Target, a DUF1772 domain-containing protein from Dothideomycetidae: MDNSTSVATARFVGIVFPTLYAGFTASDSLTFVEPIVNHASSQKVMAKQWLNGYQYGPLWVPPLVAPGTLANVYLALSAPEPFQRSLYITAAMGIFSILPITFFYMEPGINGATKWKVQTLLKDEGFNMEDTSIWYPSAHRHGSTQASRQWAEETDMKDLILFWRRVNNFRWVLALSAVALSGYATFAHLR

Starting design, a 64-residue minibinder: KKRKLTESEKFAILFLAYFEVMMSDDILEGFRDLGTIIQELDNFDDDEDAEDLFRRVRRVLRRR

Predicted complex (target, then binder):
């Protein structure tokens, strides 16, 4: 694969993969949450619906964020102009930062609290999540801390989901803003 | 004499603008302001004083 093909591929991946991530993530905030918090017949139903929708996030995040980050790093290393390089670097940093936000902020915090609440509400149905892990987020594990468990005990399921949406909004805006930088670096001088 | 805009300053302004979009209450206005600042940095004329650019960028960011 020659340099022009490698650059074209990286341009495609560096825009499209973070855009797909942003679209899936934004859909969670804009369309997934509303019917759950407004129309679920009980907190138990709300908990089941949220967890069912949540389970797909771990499938999407690494396969879109990692290639998107690497593509923008490659474009930065290949960019001939210093400002173009700065755009790609900033985009790569923005896209990459989604991973530490997810693993070190969300999993012990709001994700931990919300999953703990799901387990609490569904305990009488035999539901139990496995041991703590922030490194492999799933619908079957929680990364909750003592603080996030206390938060869950003091807070209704609806309010936890609404806070989750606010944090989730931060992630997709971060990704889409990075796409804007990468897109400008790639296309600004075409017209 | 006109003050030139260094590449480090361009990077710092870009990072600041990116951060401000993240803190925006109005997402669409945030993206518009980011686009404005990116164009200002990319189109900066060597004949222009960097201090004029700094004032324009500060004005965009403070409106938020």
């Amino acid at each position: 694969m020659d340099n022009s093909t490698s650059v074209a591929t990286a341009r495609f991946v560096g825009i499209v993969f973070p855009t797909l991530y942003a679209g899936f993530t934004a859909s969670d905030s804009l369309t997934f949450v509303e019917p759950i918090v407004n129309h679920a017949s009980s907190q138990k139903v709300m908990a089941k619906q949220w967890l069912n929708g949540y389970q797909y996030g771990p499938l999407w995040v690494p396969p879109l964020v990692a290639p998107g980050t690497l593509a923008n790093v490659y474009l930065a290393l290949s960019a001939p102009e210093p400002f173009q390089r700065s755009l790609y670097i900033t985009a790569a940093m923005g896209i990459f930062s989604i991973l530490p936000i997810t693993f070190f902020y969300m999993e012990p915090g709001i994700n931990g609290a919300t999953k703990w609440k799901v387990q609490t509400l569904l305990k009488d149905e035999g539901f139990n999540m496995e041991d703590t892990s922030i490194w492999y987020p799933s619908a079957h594990r929680h990364g909750s801390t003592q603080a996030s468990r206390q938060w869950a005990e003091e807070t209704d399921m609806k309010d936890l989901i609404l806070f989750w949406r606010r944090v989730n909004n931060f992630r997709w805006v971060l990704a889409l803003s990075a796409v804007a930088l990468s897109g400008y670096a790639t296309f600004a001088h075409l017209r | 004499k006109k003050r030139k805009l260094t590449e480090s300053e361009k990077f710092a302004i870009l990072f600041l603008a990116y951060f401000e979009v993240m803190m925006s209450d109005d997402i669409l206005e945030g993206f518009r302001d980011l686009g404005t600042i990116i164009q200002e940095l990319d189109n900066f004329d060597d004949d222009e004083d960097a201090e004029d650019l700094f004032r324009r960028v500060r004005r965009v960011l403070r409106r938020r």

The site was a largely nonpolar helical surface, formed by target residues around P82 to G94 and F170 to Y184, and the binder lay against it with helices 1 and 2. Below, every residue numbered 82 or higher is the target's, and lower numbers are the binder's. All structures and binding effects were computed, and only experiments could confirm them.

Round 1 made the swap I38->T in helix 2, where isoleucine touched target F83, L181 and Y184. As a result, predicted affinity fell. The variant could not be placed reliably, and a smaller, polar side chain probably covered this greasy patch poorly.

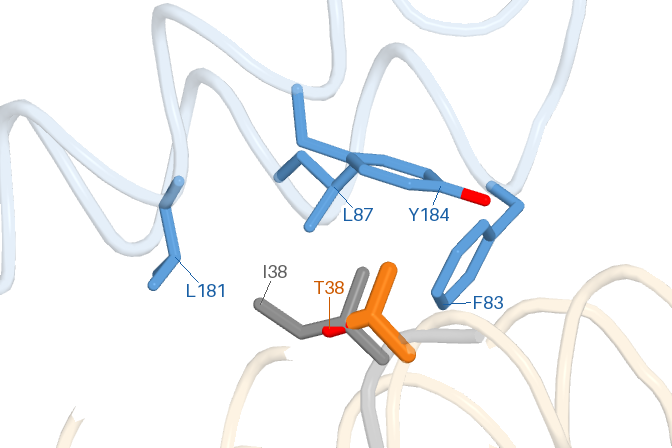
I38->T overlaid on the earlier pose near target F83, L181 and Y184, with the old side chain gray, the new one orange and target residues blue. In every panel, a dashed line is a polar contact in that particular model; the discussion ignores those that don't recur across predictions.

Round 2 tried K10->R/D42->K. Both old residues touched target F83, and D42 also lay against Y184 and hydrogen-bonded to it. With these swaps, engagement was expected to suffer. No dependable pose emerged. Lysine may have forfeited the hydrogen bond, though the two swaps were not separated.

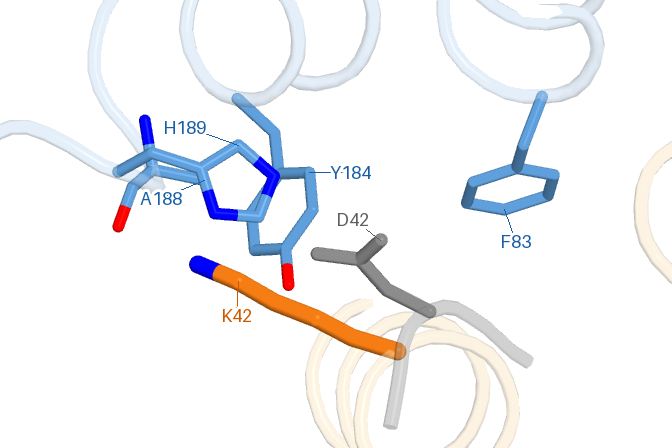
D42->K overlaid on the earlier pose near target F83, Y184 and H189.

Round 3 put D42->P at the same helix 2 contact with F83 and Y184. Introducing it lowered computed binding and left the pose uncertain. Proline has no side-chain hydrogen-bonding group and tends to distort helices, and either could have mattered.

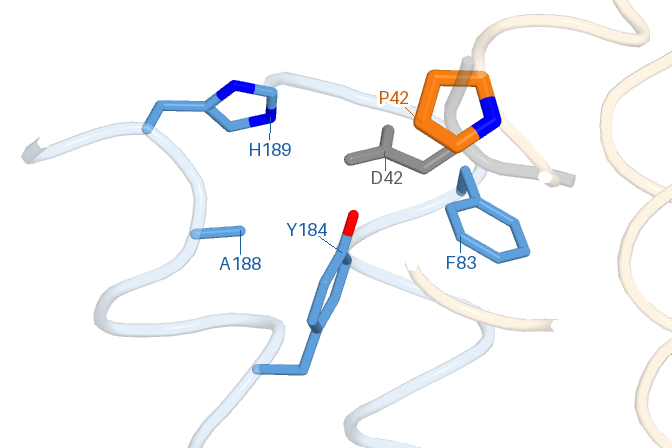
D42->P overlaid on the earlier pose near target F83, Y184 and H189.

Round 4 combined E7->L/I38->M. E7, early in helix 1, touched target P82, while I38 met F83, L181 and Y184. Predicted affinity dropped, and the complex had no settled arrangement. Removing the charge or adding flexible methionine might have been responsible.

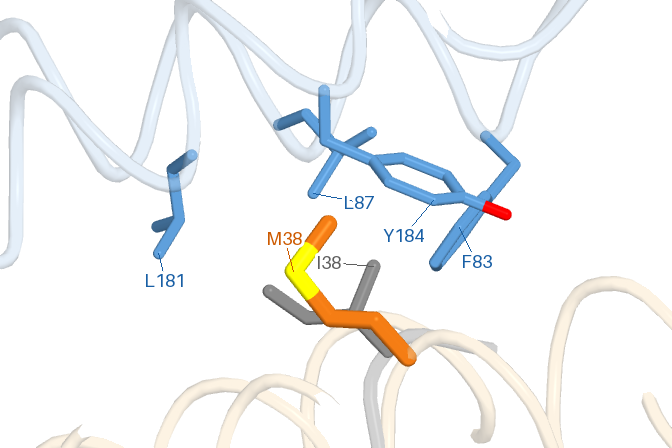
I38->M overlaid on the earlier pose near target F83, L181 and Y184.

Round 5 tested E7->I alone, beside target P82. Modelled engagement was impaired, so the starting sequence remained the working design. There were no trustworthy contacts to inspect, but the result suggested that a hydrophobic residue did not suit this edge of the interface.

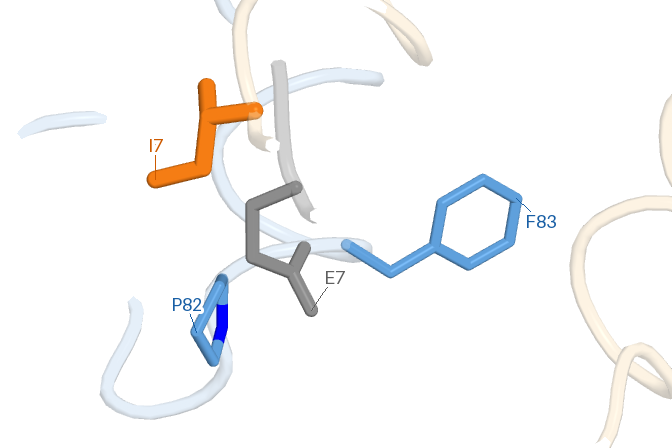
E7->I beside target P82 and F83.

Round 6 made K10->R/Y18->E in helix 1. K10 touched target F83. Y18 reached across T90, G94, L174, S177, A178 and L181 and hydrogen-bonded to the L174 backbone. The pair raised predicted binding greatly and entered the working design. R10 touched both F83 and S86, while E18 met T90, L174 and L181, with a modelled hydrogen bond to the A178 backbone. Binder F11, V21 and M23 picked up T90, S177 and F170 respectively, and Q39 stopped resting on Y184. Removing the bulky ring may have let the helix settle closer, but neither swap could be credited alone.

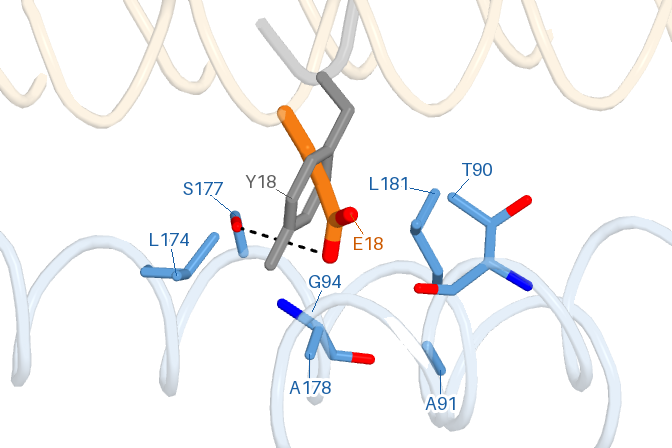
Y18->E among target T90, L174, S177, A178 and L181.

Round 7 tried L14->F in helix 1, where leucine nestled against target S86, L87 and T90. Much of the predicted affinity was lost, and no clear pose was found. The space probably could not take a larger, rigid ring.

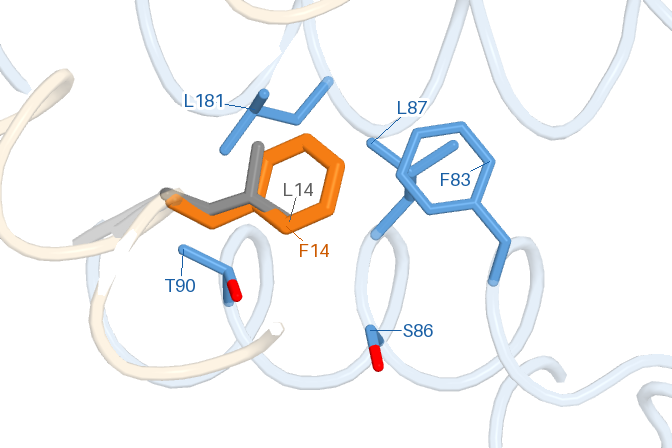
L14->F overlaid on the earlier pose near target S86, L87 and T90.

Round 8 made F15->Q next door, replacing a ring that rested on target T90 and M93. Engagement was expected to be far weaker. Glutamine kept T90 but lost M93, suggesting that nonpolar contact with the methionine mattered.

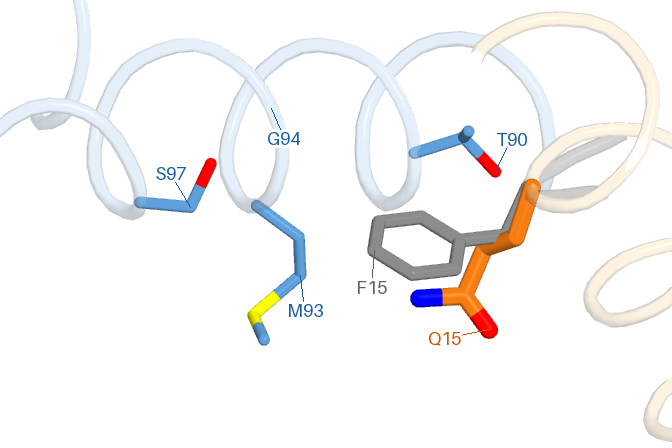
F15->Q near target T90 and M93.

Round 9 paired L34->S/D42->F in helix 2. L34 touched target S177, and D42 held its contacts with F83 and Y184. Introducing both lowered computed binding sharply, with no reliable placement. Serine offered less nonpolar surface and phenylalanine could not keep the Y184 hydrogen bond, so either may have contributed.

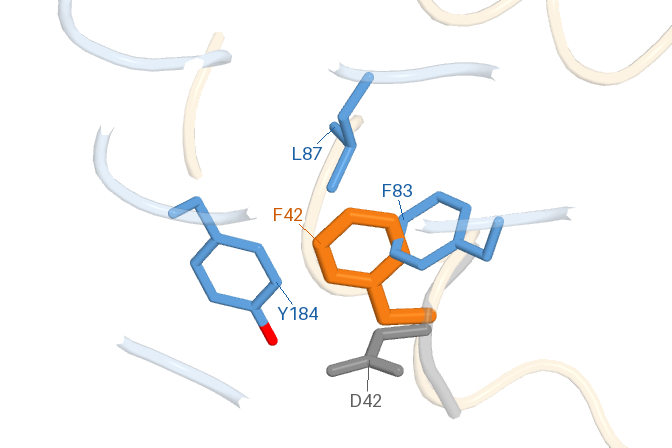
D42->F overlaid on the earlier pose near target F83, L87 and Y184.

Round 10 tested E7->D/E18->V. In the working design, E7 formed a salt bridge with target R85, and E18 met T90, L174, L181 and the A178 backbone. Predicted affinity fell steeply. D7 made no lasting contact and V18 touched only S177. Binder V21 also lost S177, and Q39 lost a hydrogen bond to Y184. Valine was perhaps too short to span the target helices, although its effect was not isolated.

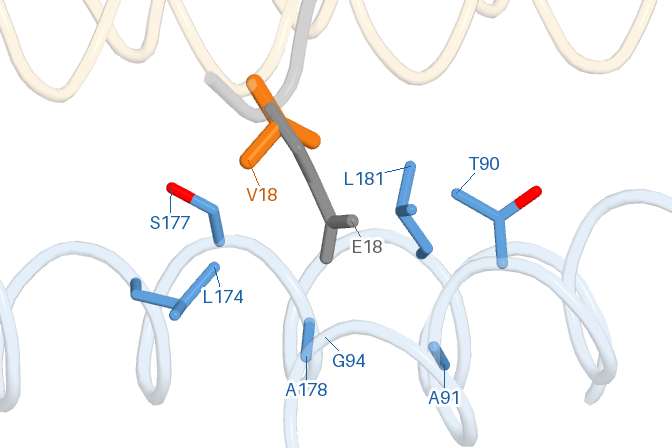
E18->V among target T90, L174, S177, A178 and L181.

Round 11 made R10->K/L34->Q, where arginine touched target F83 and S86 and leucine touched S177. With both swaps, modelled engagement was impaired. K10 only grazed its partners, while Q34 kept S177 and hydrogen-bonded to its backbone. Binder E7 gained a hydrogen bond to S86, but M23 lost F170 and I27 lost V173. The new polar bonds apparently did not make up for the lost packing.

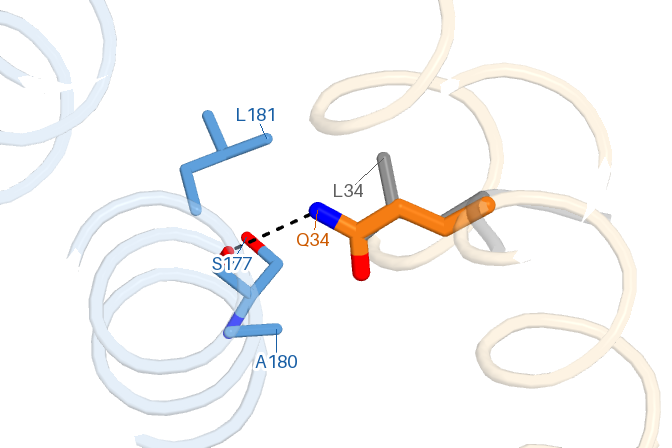
L34->Q near target S177, A180 and L181.

Round 12 tried M22->A in helix 1, where methionine lay on target F170 and L174. It raised predicted binding and was carried forward. Alanine kept both partners, and binder F19 now reached S97, F170 and L174, although E18 lost its backbone hydrogen bond. Trimming the side chain probably made room for the nearby ring to engage.

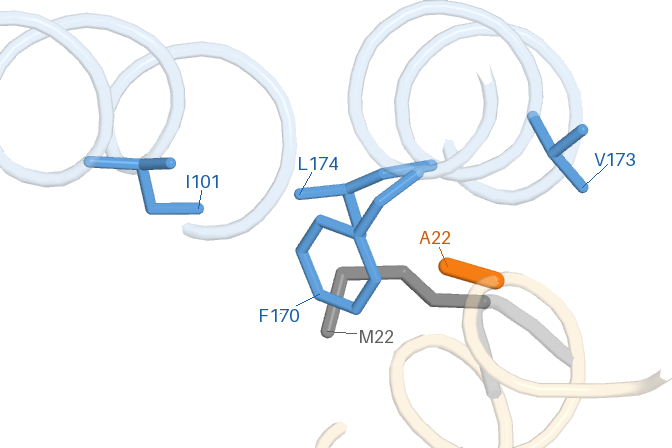
M22->A near target F170, V173 and L174.

Round 13 made F11->V, at a helix 1 ring touching target I89, T90 and M93. As a result, computed affinity rose, and the swap joined the working design. Valine met S86, I89 and M93. Binder L14 gained L181 and E18 gained T90 and S177, while F19 lost S97. A compact nonpolar residue seemed to let the middle of the helix fit more closely.

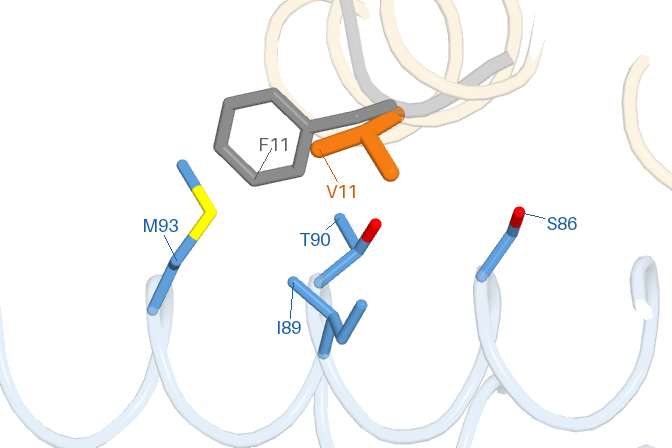
F11->V near target S86, I89, T90 and M93.

Round 14 tested A22->L, with alanine now touching target F170, V173 and L174. Engagement was predicted to be severely impaired. Leucine kept those partners and binder E7 and R10 added contacts, but L14 lost L181 and E18 lost T90 and A178. The added bulk likely levered the center of the helix away.

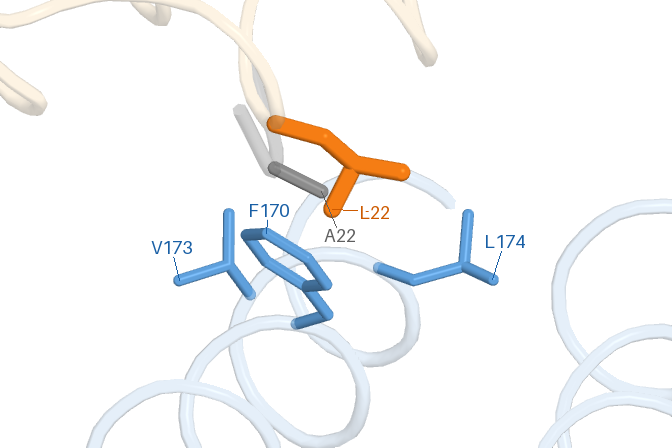
A22->L against target F170, V173 and L174.

Round 15 made E7->D alone, shortening the residue that formed a salt bridge with target R85. Predicted binding stayed about the same, and the working design kept E7. Aspartate merely brushed P82 and S86, so the bridge appeared dispensable. This pointed to E18->V as the likelier cause of the loss in round 10.

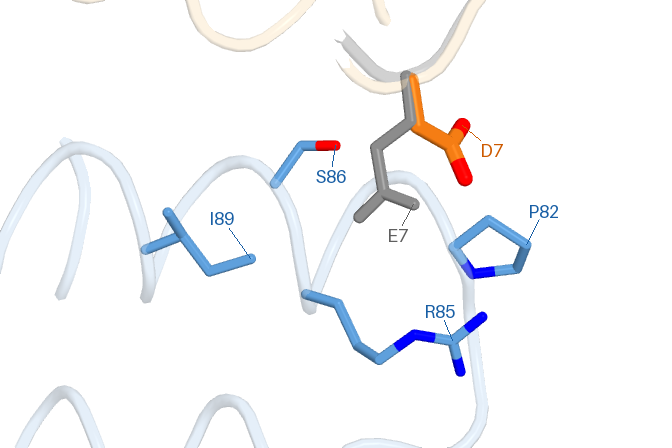
E7->D near target P82, R85 and S86.

Round 16 tried I27->Y in helix 2, against target W172 and V173. Computed affinity was neither clearly gained nor lost, and the swap was not kept. Tyrosine held the same partners, and binder F19 regained S97. The position seemed roomy enough for either side chain.

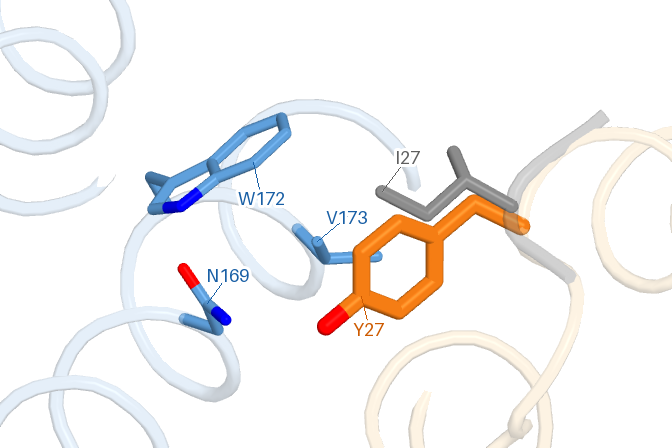
I27->Y beside target W172 and V173.

Round 17 put A22->V at the alanine facing target F170, V173 and L174. Engagement was expected to weaken, so alanine stayed. Valine kept these contacts, but binder E18 lost T90 and A178. Binder E7 and R10 gained I89 and P82 respectively, with R10 close to the similarly positive R85. As with leucine, extra bulk probably shifted the helix.

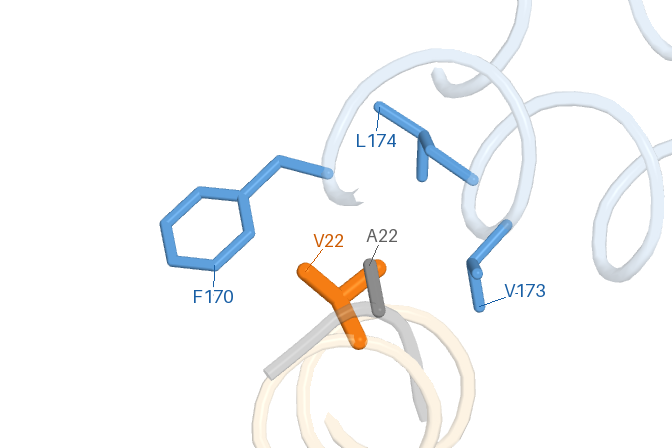
A22->V against target F170, V173 and L174.

Round 18 made R10->F, where arginine touched target F83 and hydrogen-bonded to S86. It left predicted binding essentially intact and was not adopted. Phenylalanine lay against both residues, while binder E7 gained P82 and E18 lost its packing with A178. Contact from the ring may have offset the missing hydrogen bond.

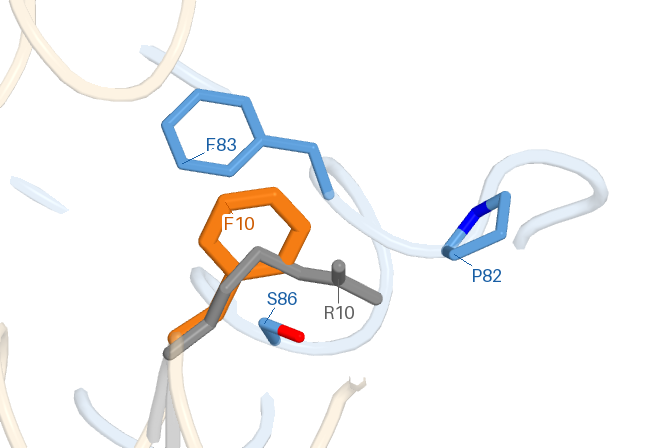
R10->F near target P82, F83 and S86.

The best design carried K10->R/F11->V/Y18->E/M22->A. Its interface was modelled with confidence, and it was predicted to bind far better than the start.

Final design: KKRKLTESERVAILFLAEFEVAMSDDILEGFRDLGTIIQELDNFDDDEDAEDLFRRVRRVLRRR

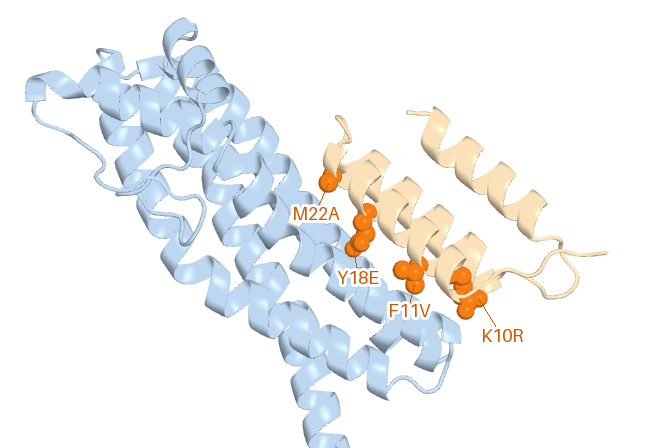
The final complex, with the target pale blue, the binder pale orange and the side chains changed from the start as orange spheres.

Overall, the predictions favored a binder whose helix 1 fitted closely across the target helices. That meant alanine at 22 against F170, V173 and L174, compact valine at 11, leucine at 14, and phenylalanine at 15 over T90 and M93, with binder F19 also resting on F170 and L174. Glutamate at 18, spanning T90 to A178 and L181, was favored too, though that position only ever changed alongside another. On helix 2, the favored set was L34 on S177, nonpolar I38 on L181 and Y184, and D42 hydrogen-bonded to Y184, with the evidence for L34 coming only from paired swaps.

The predictions tolerated aspartate at binder position 7, phenylalanine at 10 and tyrosine at 27. They argued against extra bulk at 14 or 22, polar replacements at 15 or 38, isoleucine at 7 and proline at 42. Extra contacts at the edge did not appear to compensate when packing at the center was lost.